Edits to a minibinder against a Streptomyces DUF3263 protein

The starting design is a 75-residue minibinder that lays its β-strands against helices of a DUF3263 domain-containing protein from Streptomyces. All structures and binding effects here are computed and would need experimental confirmation.

Target sequence: MHPETAPSPSEAAPADPYPAEQQQAGPGSPLTPLERNVLEAAELTTPMRPGPRERHIREQLRMSPPQYFQFLNALIDKPAAWEAKPVLMRILAARRQRNRDQYW

Starting binder: MSEEELEKKYPELMEIFRKIKKKPELVKKLYFFEDNVLIVETKKGNVYTFVAYEDGKVSADVKPKNIEEFLDLLR

In silico complex, binder last:
Amino acid sequence: MHPETAPSPSEAAPADPYPAEQQQAGPGSPLTPLERNVLEAAELTTPMRPGPRERHIREQLRMSPPQYFQFLNALIDKPAAWEAKPVLMRILAARRQRNRDQYW
Amino acid sequence: MSEEELEKKYPELMEIFRKIKKKPELVKKLYFFEDNVLIVETKKGNVYTFVAYEDGKVSADVKPKNIEEFLDLLR
């Protein structure tokens, strides 16, 4: 059985939906299929407004938005993601750094 | 977006931000990944992500093993 994305409840309770058991591998490991799909979705949705972006995430990845952003944030720290999509990672990392400097 | 603008658009998310900011003993990093996405990394090494939707409601993705820490952040 292939690892696969599955719908997560959009009203995210404190508990994770079970299909998210395809856990992110550690930062030094290869990209999982789910992680690769998250990167492709990030590349497509980066110019979108939050509403359309979150709809795309739910419909195409079947992830809740919190789950998606947790995966994406972790991917910025993962060398395999930089190997796969270096330009996207540079954009996201720069954005994260600017936001961090603004508030904390 | 300024803090005042975020408060108008995402008041529930900003309330969560202020509650967590008051708990430095639990928090290693606290920042916005996007204007509507708040990330906290705790000193125990757990990461929690809060997303505000366009209607202002907030959701989070929390593993069962982390529920007690999650609730402590929001007290």
């Amino acid at each position: 059985m292939h690892p696969e994305t599955a719908p997560s409840p959009s009203e995210a309770a404190p508990a994770d939906p079970y299909p998210a058991e395809q856990q992110q591998a550690g930062p030094g490991s290869p990209l999982t299929p789910l992680e690769r799909n998250v990167l492709e979705a990030a590349e497509l949705t980066t110019p979108m407004r939050p509403g359309p972006r979150e709809r795309h995430i739910r419909e195409q990845l079947r992830m809740s938005p919190p789950q998606y952003f947790q995966f994406l944030n972790a991917l910025i720290d993962k060398p395999a993601a930089w190997e796969a999509k270096p330009v996207l990672m540079r954009i996201l990392a720069a954005r994260r750094q600017r936001n961090r400097d603004q508030y904390w | 977006m300024s803090e005042e603008e975020l408060e108008k658009k995402y008041p529930e998310l900003m309330e969560i931000f202020r509650k967590i900011k008051k708990k430095p003993e639990l928090v290693k990093k606290l920042y916005f990944f996007e204007d509507n996405v708040l990330i906290v990394e705790t000193k125990k090494g757990n990461v929690y992500t809060f997303v505000a939707y366009e209607d202002g409601k907030v959701s989070a993705d929390v593993k069962p093993k982390n529920i007690e820490e999650f609730l402590d952040l929001l007290r």

Binder Phe33 sits among target Phe69, Leu72, Asn73, Ile76 and Arg96. Beside it, binder Tyr31 hydrogen-bonds to target Asn73, and binder Glu34 forms salt bridges with target Arg53 and Arg95. Other strands cover target Pro65 and Pro66, while binder Leu6 and Leu30 meet target Tyr103 and Trp104, respectively. Each step edits the parent, the best design so far.

Step 1 introduces p.Leu30Ile and p.Ile39Val, and the predicted call is that binding is flat. The pose shifts, with binder residue 30 moving from target Trp104 to Tyr103, and the shorter Val39 only grazing target Asn73. Both side chains remain hydrophobic, which may explain the tolerance. The parent is retained.

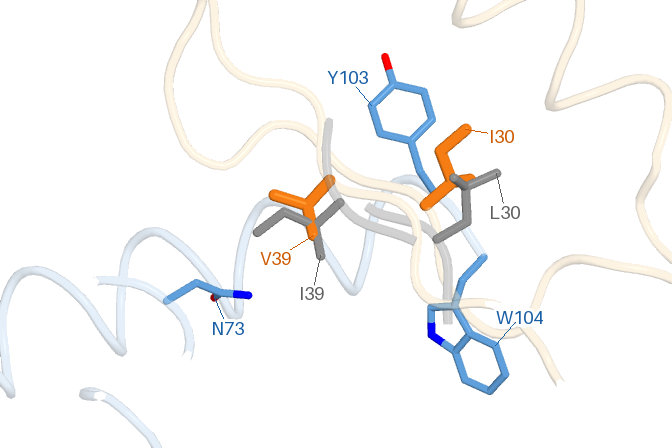
Edits p.Leu30Ile and p.Ile39Val near target Asn73, Tyr103 and Trp104, with old side chains gray, new ones orange and target residues blue. These views use one predicted model apiece and draw its polar contacts as dashes; some don't hold up in repeat predictions, and the text doesn't count them.

In step 2, p.Ala60Gly with p.Asp61Glu is predicted to reduce affinity. In the parent, Ala60 brushes target Pro66 and loop residue Asp61 rests against target Pro66 and Gln67. The variant cannot be placed reliably, so its contacts are unknown. Glycine may loosen the strand, or the longer glutamate may fit poorly.

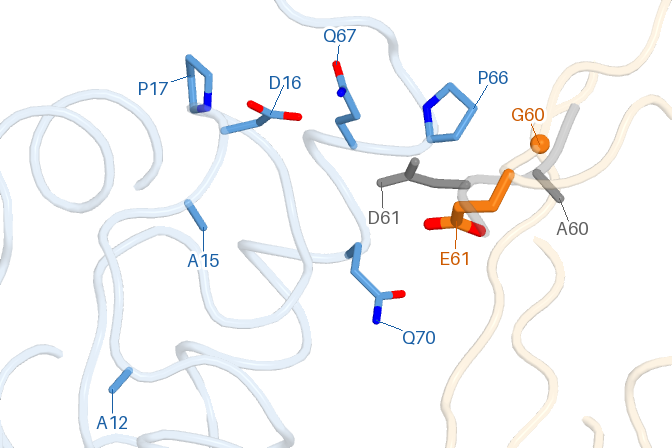
Edits p.Asp61Glu and p.Ala60Gly with target Pro66, Gln67 and Gln70.

After p.Val37Leu and p.Val51Phe in step 3, the binder is expected to bind more loosely. The parent's strand valines lie against the target, Val37 on Phe69 and Val51 on Pro65 and Pro66. No dependable binding mode emerges, possibly because larger side chains crowd these close contacts.

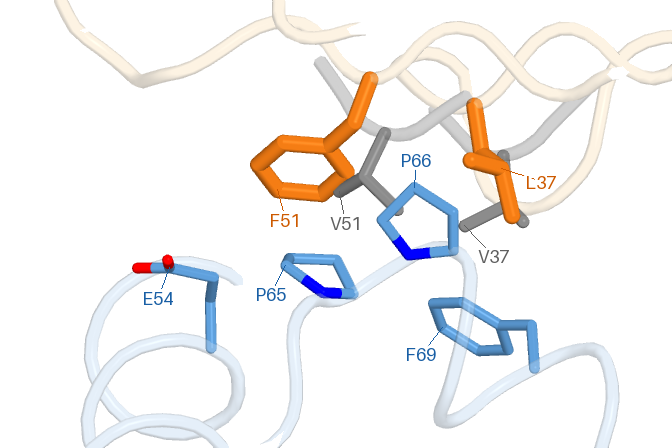
Edits p.Val51Phe and p.Val37Leu with target Pro65, Pro66 and Phe69.

Owing to p.Val37Ala and p.Ala60Leu in step 4, the modelled complex weakens sharply. Its arrangement is uncertain, but alanine would cover less of target Phe69, and leucine adds bulk near target Pro66. Valine may be the best fit at binder position 37, although neither replacement is tested alone.

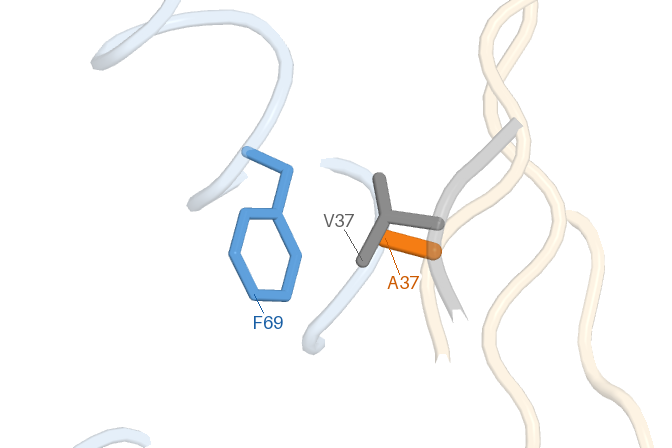
Edit p.Val37Ala with target Phe69.

With p.Lys21Leu and p.Glu54Pro in place in step 5, predicted engagement of the target is far worse. In the parent, helical Lys21 grazes target Trp104, and the binder's Glu54 hydrogen-bonds to the backbone of target Gly51. The variant has no trustworthy placement. Proline cannot supply that side-chain bond and may distort the loop.

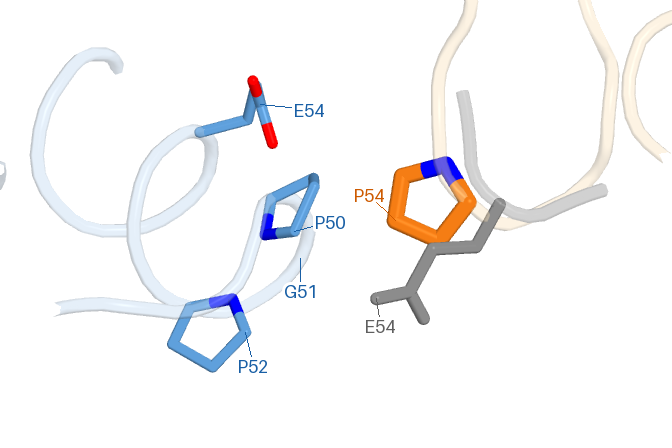
Edit p.Glu54Pro, overlaid on the parent's pose, with target Pro50, Gly51 and Pro52.

For p.Ala60Gly and p.Ile67Phe in step 6, the computed call is that binding is down. Binder Ile67, in the third helix, has no lasting target contact, and the variant's position is unresolved. Every replacement of Ala60 accompanies a loss, suggesting that its small side chain suits the strand, though partner edits could be responsible.

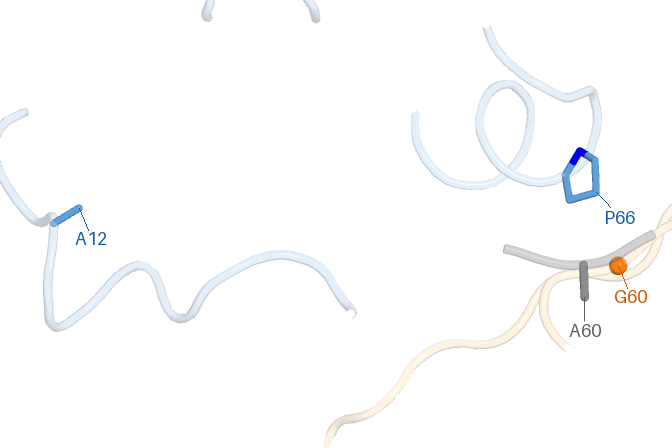
Edit p.Ala60Gly with target Ala12 and Pro66.

Step 7, combining p.Glu34Val and p.Lys63Arg, is predicted to preserve affinity. Val34 trades the salt bridges for packing against target Phe69 and Arg95, while Arg63 reaches target Tyr18 and Gln70, where lysine made no stable contact. Binder Phe17 gains target Tyr103, but binder Met1 and Ile39 lose contacts. These changes may cancel, and the parent stays.

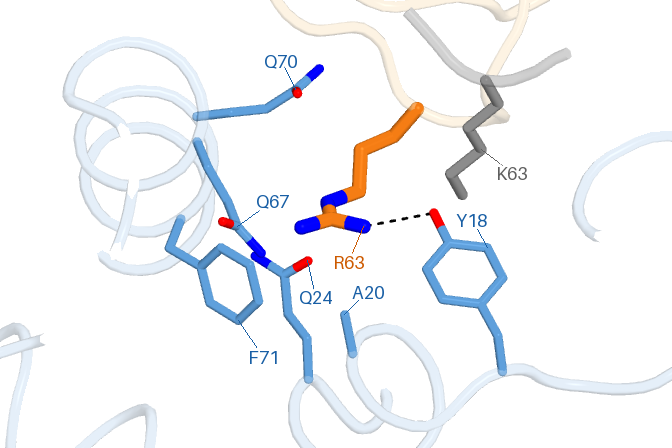
Edit p.Lys63Arg, with the parent overlaid on the new pose, near target Tyr18 and Gln70.

After p.Leu6Ala and p.Tyr31Lys in step 8, binding is expected to be looser. The parent's Leu6 covers target Tyr103, and its Tyr31 lies against target Arg96 and Arg100 while bonding to Asn73. The variant cannot be positioned with confidence. Alanine offers less surface, and lysine would bring a positive charge toward the arginines.

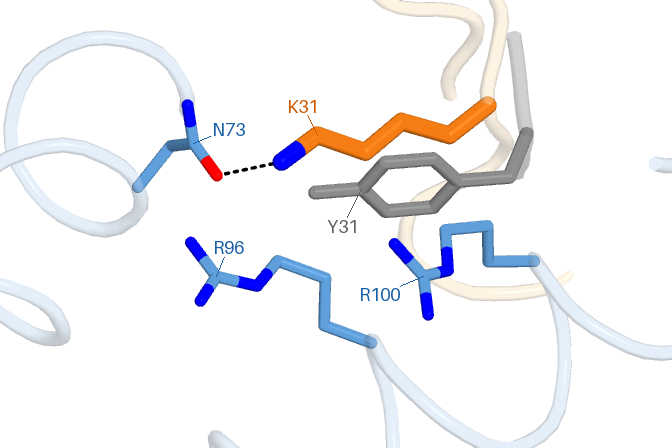
Edit p.Tyr31Lys with target Asn73, Arg96 and Arg100.

Owing to p.Val47Thr and p.Asp61Thr in step 9, the modelled complex strengthens. Strand residue Thr47 settles against target Gln70, which valine only brushed. Thr61 keeps the contact with target Pro66 and both touches and hydrogen-bonds to Gln70, although binder Met1 loses its backbone bond to target Tyr103. Threonine's compact shape and hydroxyl plausibly suit the glutamine amide. Both edits pass into the new parent.

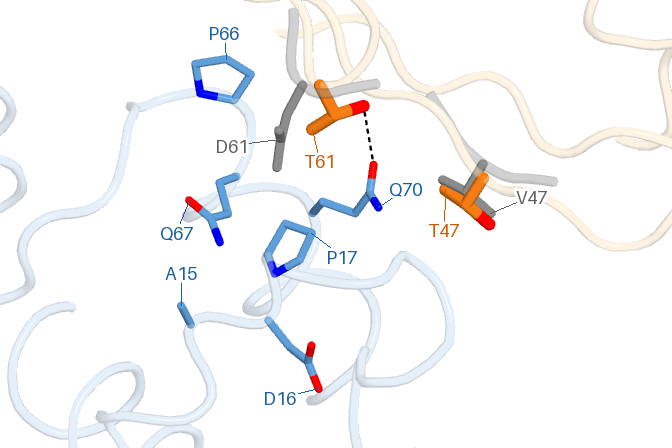
Edits p.Asp61Thr and p.Val47Thr with target Pro66, Gln67 and Gln70.

With p.Pro24Met and p.Leu30Ile in step 10, the target is predicted to be engaged as well as by the parent. Loop residue 24 loses its faint contact with target Trp104, while Ile30 holds that ring as leucine did. Binder Glu41 replaces Tyr31 as hydrogen-bond partner of target Asn73. Isoleucine again appears tolerated, but neither edit is kept.

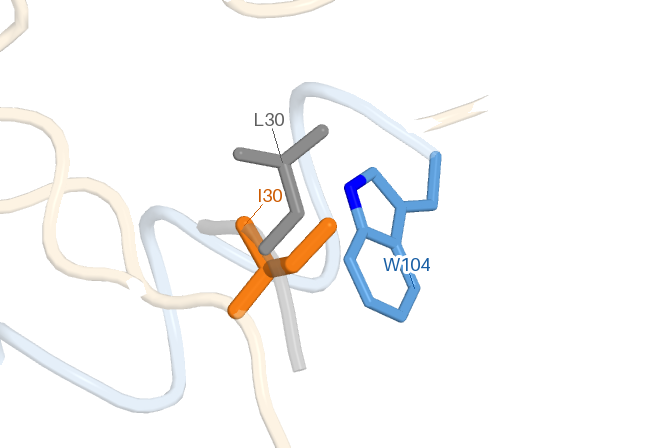
Edit p.Leu30Ile with target Trp104.

For p.Lys21Glu and p.Phe33Asp in step 11, the predicted call is that binding is sharply down. In this parent, Lys21 rests on target Trp104 and Phe33 fills the largely hydrophobic patch around target Phe69, Leu72 and Ile76. No reliable complex results. Burying a charged aspartate there is probably costly, although both Lys21 replacements accompany large losses, so that position may also matter.

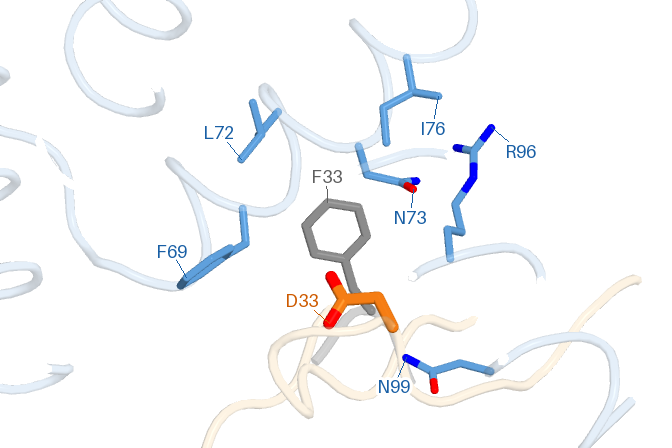
Edit p.Phe33Asp, overlaid on the parent's pose, with target Phe69, Leu72, Asn73 and Ile76.

In step 12, p.Leu30Glu with p.Ser59Arg is predicted to reduce affinity greatly. Glu30 leaves target Trp104, while Arg59, like serine, only skims target Pro66. Binder Phe33 gains target Leu92 but loses Asn73, and binder Tyr53 loses target Glu54. Given the tolerance of isoleucine, position 30 seems to need a hydrophobic side chain, though Arg59 may contribute.

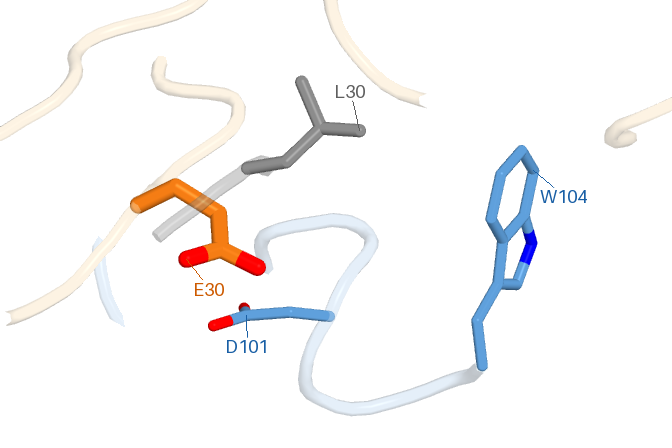
Edit p.Leu30Glu with target Asp101 and Trp104.

After p.Tyr31Phe and p.Glu34Asn in step 13, the binder is expected to bind more loosely. Phe31 still lies against target Arg96 and Arg100 but lacks the hydroxyl that bonded to Asn73 and Arg100. Asn34 gives up the salt bridges without the packing that valine supplied in step 7. Either loss could outweigh the binder's added contacts with target Tyr103 and Pro66.

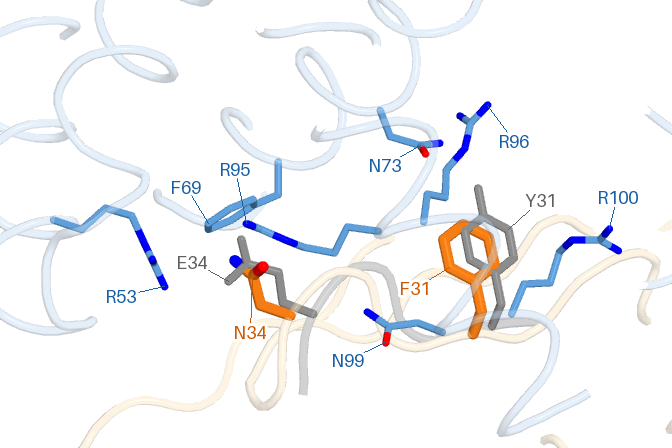
Edits p.Tyr31Phe and p.Glu34Asn with target Arg53, Asn73, Arg95, Arg96 and Arg100.

Following p.Met1Glu and p.Ile39Val in step 14, the modelled complex holds about as before. The binder's first residue loses its light contact with target Gln102 and Tyr103, and Val39 again draws back from target Asn73. Binder Ser59 gains target Pro66 as Thr47 loses Gln70. The edited contacts appear minor, and the parent stands.

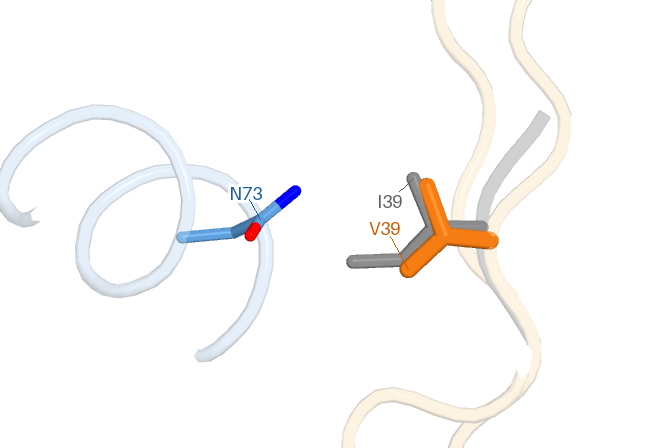
Edit p.Ile39Val with target Asn73.

With p.Glu3Leu and p.Lys29Trp in place in step 15, predicted engagement of the target is far better. In the first helix, Leu3 meets target Tyr103 as glutamate did, but with a nonpolar surface. On the first strand, Trp29 lies against target Arg100, replacing a lysine that held a like charge nearby. Relieved repulsion and a possible cation–π interaction may explain the gain, despite binder Phe33 losing target Arg96. The edits are not separated, and both enter the new parent.

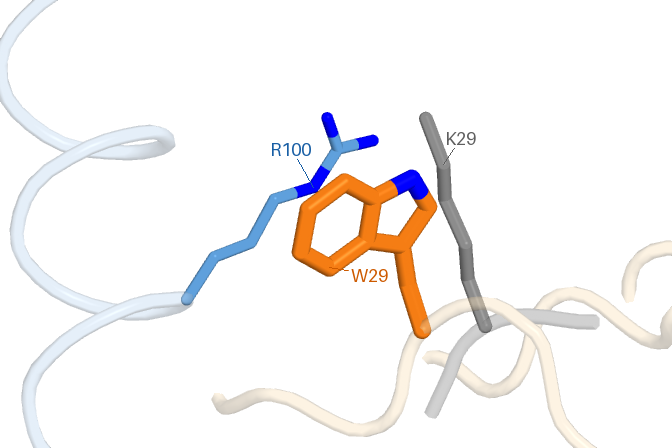
Edit p.Lys29Trp with target Arg100.

For p.Val27Ile and p.Lys57Ser in step 16, the computed call is that binding is flat. Loop residue 27 touches target Trp104 as either valine or isoleucine, and strand residue 57 stays out of regular contact. The extra carbon at position 27 apparently adds little, and the parent remains.

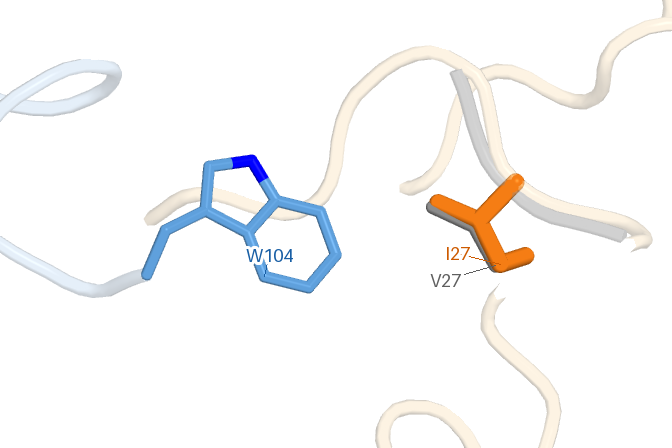
Edit p.Val27Ile with target Trp104.

Step 17 pairs p.Val27Ile with p.Lys63Pro and is predicted to preserve affinity. Ile27 again rests on target Trp104, while neither lysine nor proline at loop position 63 engages the target consistently. The loop seems to accommodate proline, but the edits are not adopted.

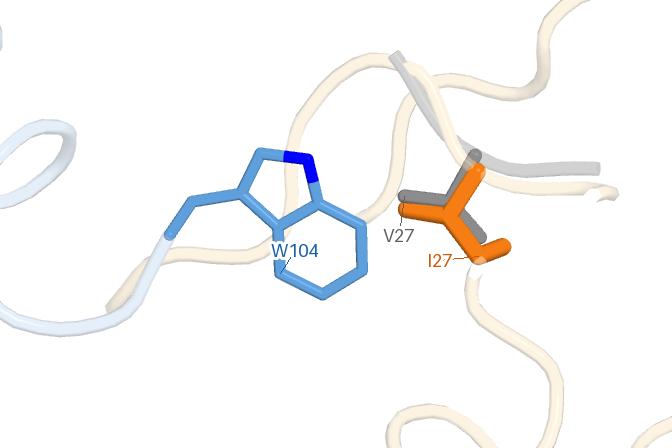
Edit p.Val27Ile beside target Trp104.

After p.Glu12Lys and p.Lys23Val in step 18, the binder is expected to bind as before. Neither helical position 12 nor loop position 23 has a persistent target contact before or after, which probably explains why these charge changes matter so little. The parent is unchanged.

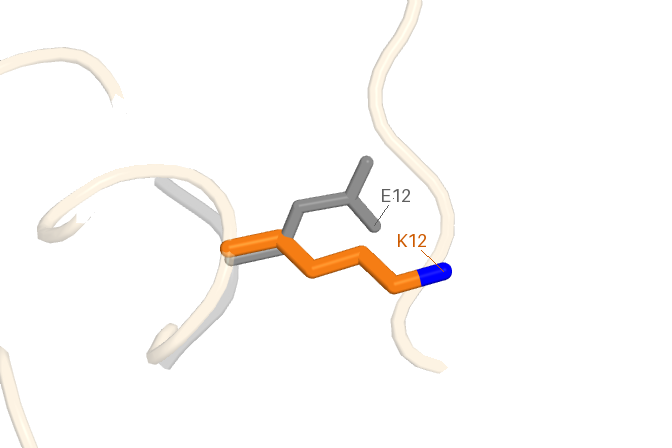
Edit p.Glu12Lys, with no target residue close enough to be drawn.

The best design overall comes from step 15 and carries p.Glu3Leu, p.Lys29Trp, p.Val47Thr and p.Asp61Thr. It is predicted to bind far better than the starting design, and its interface is modelled with confidence.

Final binder: MSLEELEKKYPELMEIFRKIKKKPELVKWLYFFEDNVLIVETKKGNTYTFVAYEDGKVSATVKPKNIEEFLDLLR

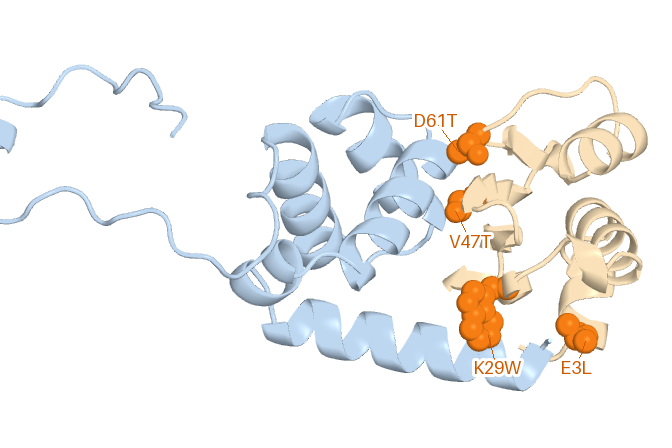
The final complex, with the target pale blue, the binder pale orange and side chains that differ from the start as orange spheres.

The predictions favor a binder with a hydrophobic center and well-matched polar edges, although paired edits leave individual contributions uncertain. The center is Phe33 against target Phe69, Leu72 and Ile76, supported by compact valines at 37 and 51. Target Arg96 and Arg100 are best met by aromatic rings, with binder Tyr31 supplying a hydrogen-bonding hydroxyl and Trp29 covering Arg100. Binder Glu34 complements target Arg53 and Arg95, though valine there can be tolerated. Target Gln70 favors threonines at binder positions 47, 49 and 61, while target Tyr103 and Trp104 suit aliphatic residues at 3, 27 and 30.

The predictions argue against acidic residues at binder positions 30 and 33, positive charge at 29 and 31, and proline at 54. They also favor leaving binder Lys21, Val37, Val51 and Ala60 as they are.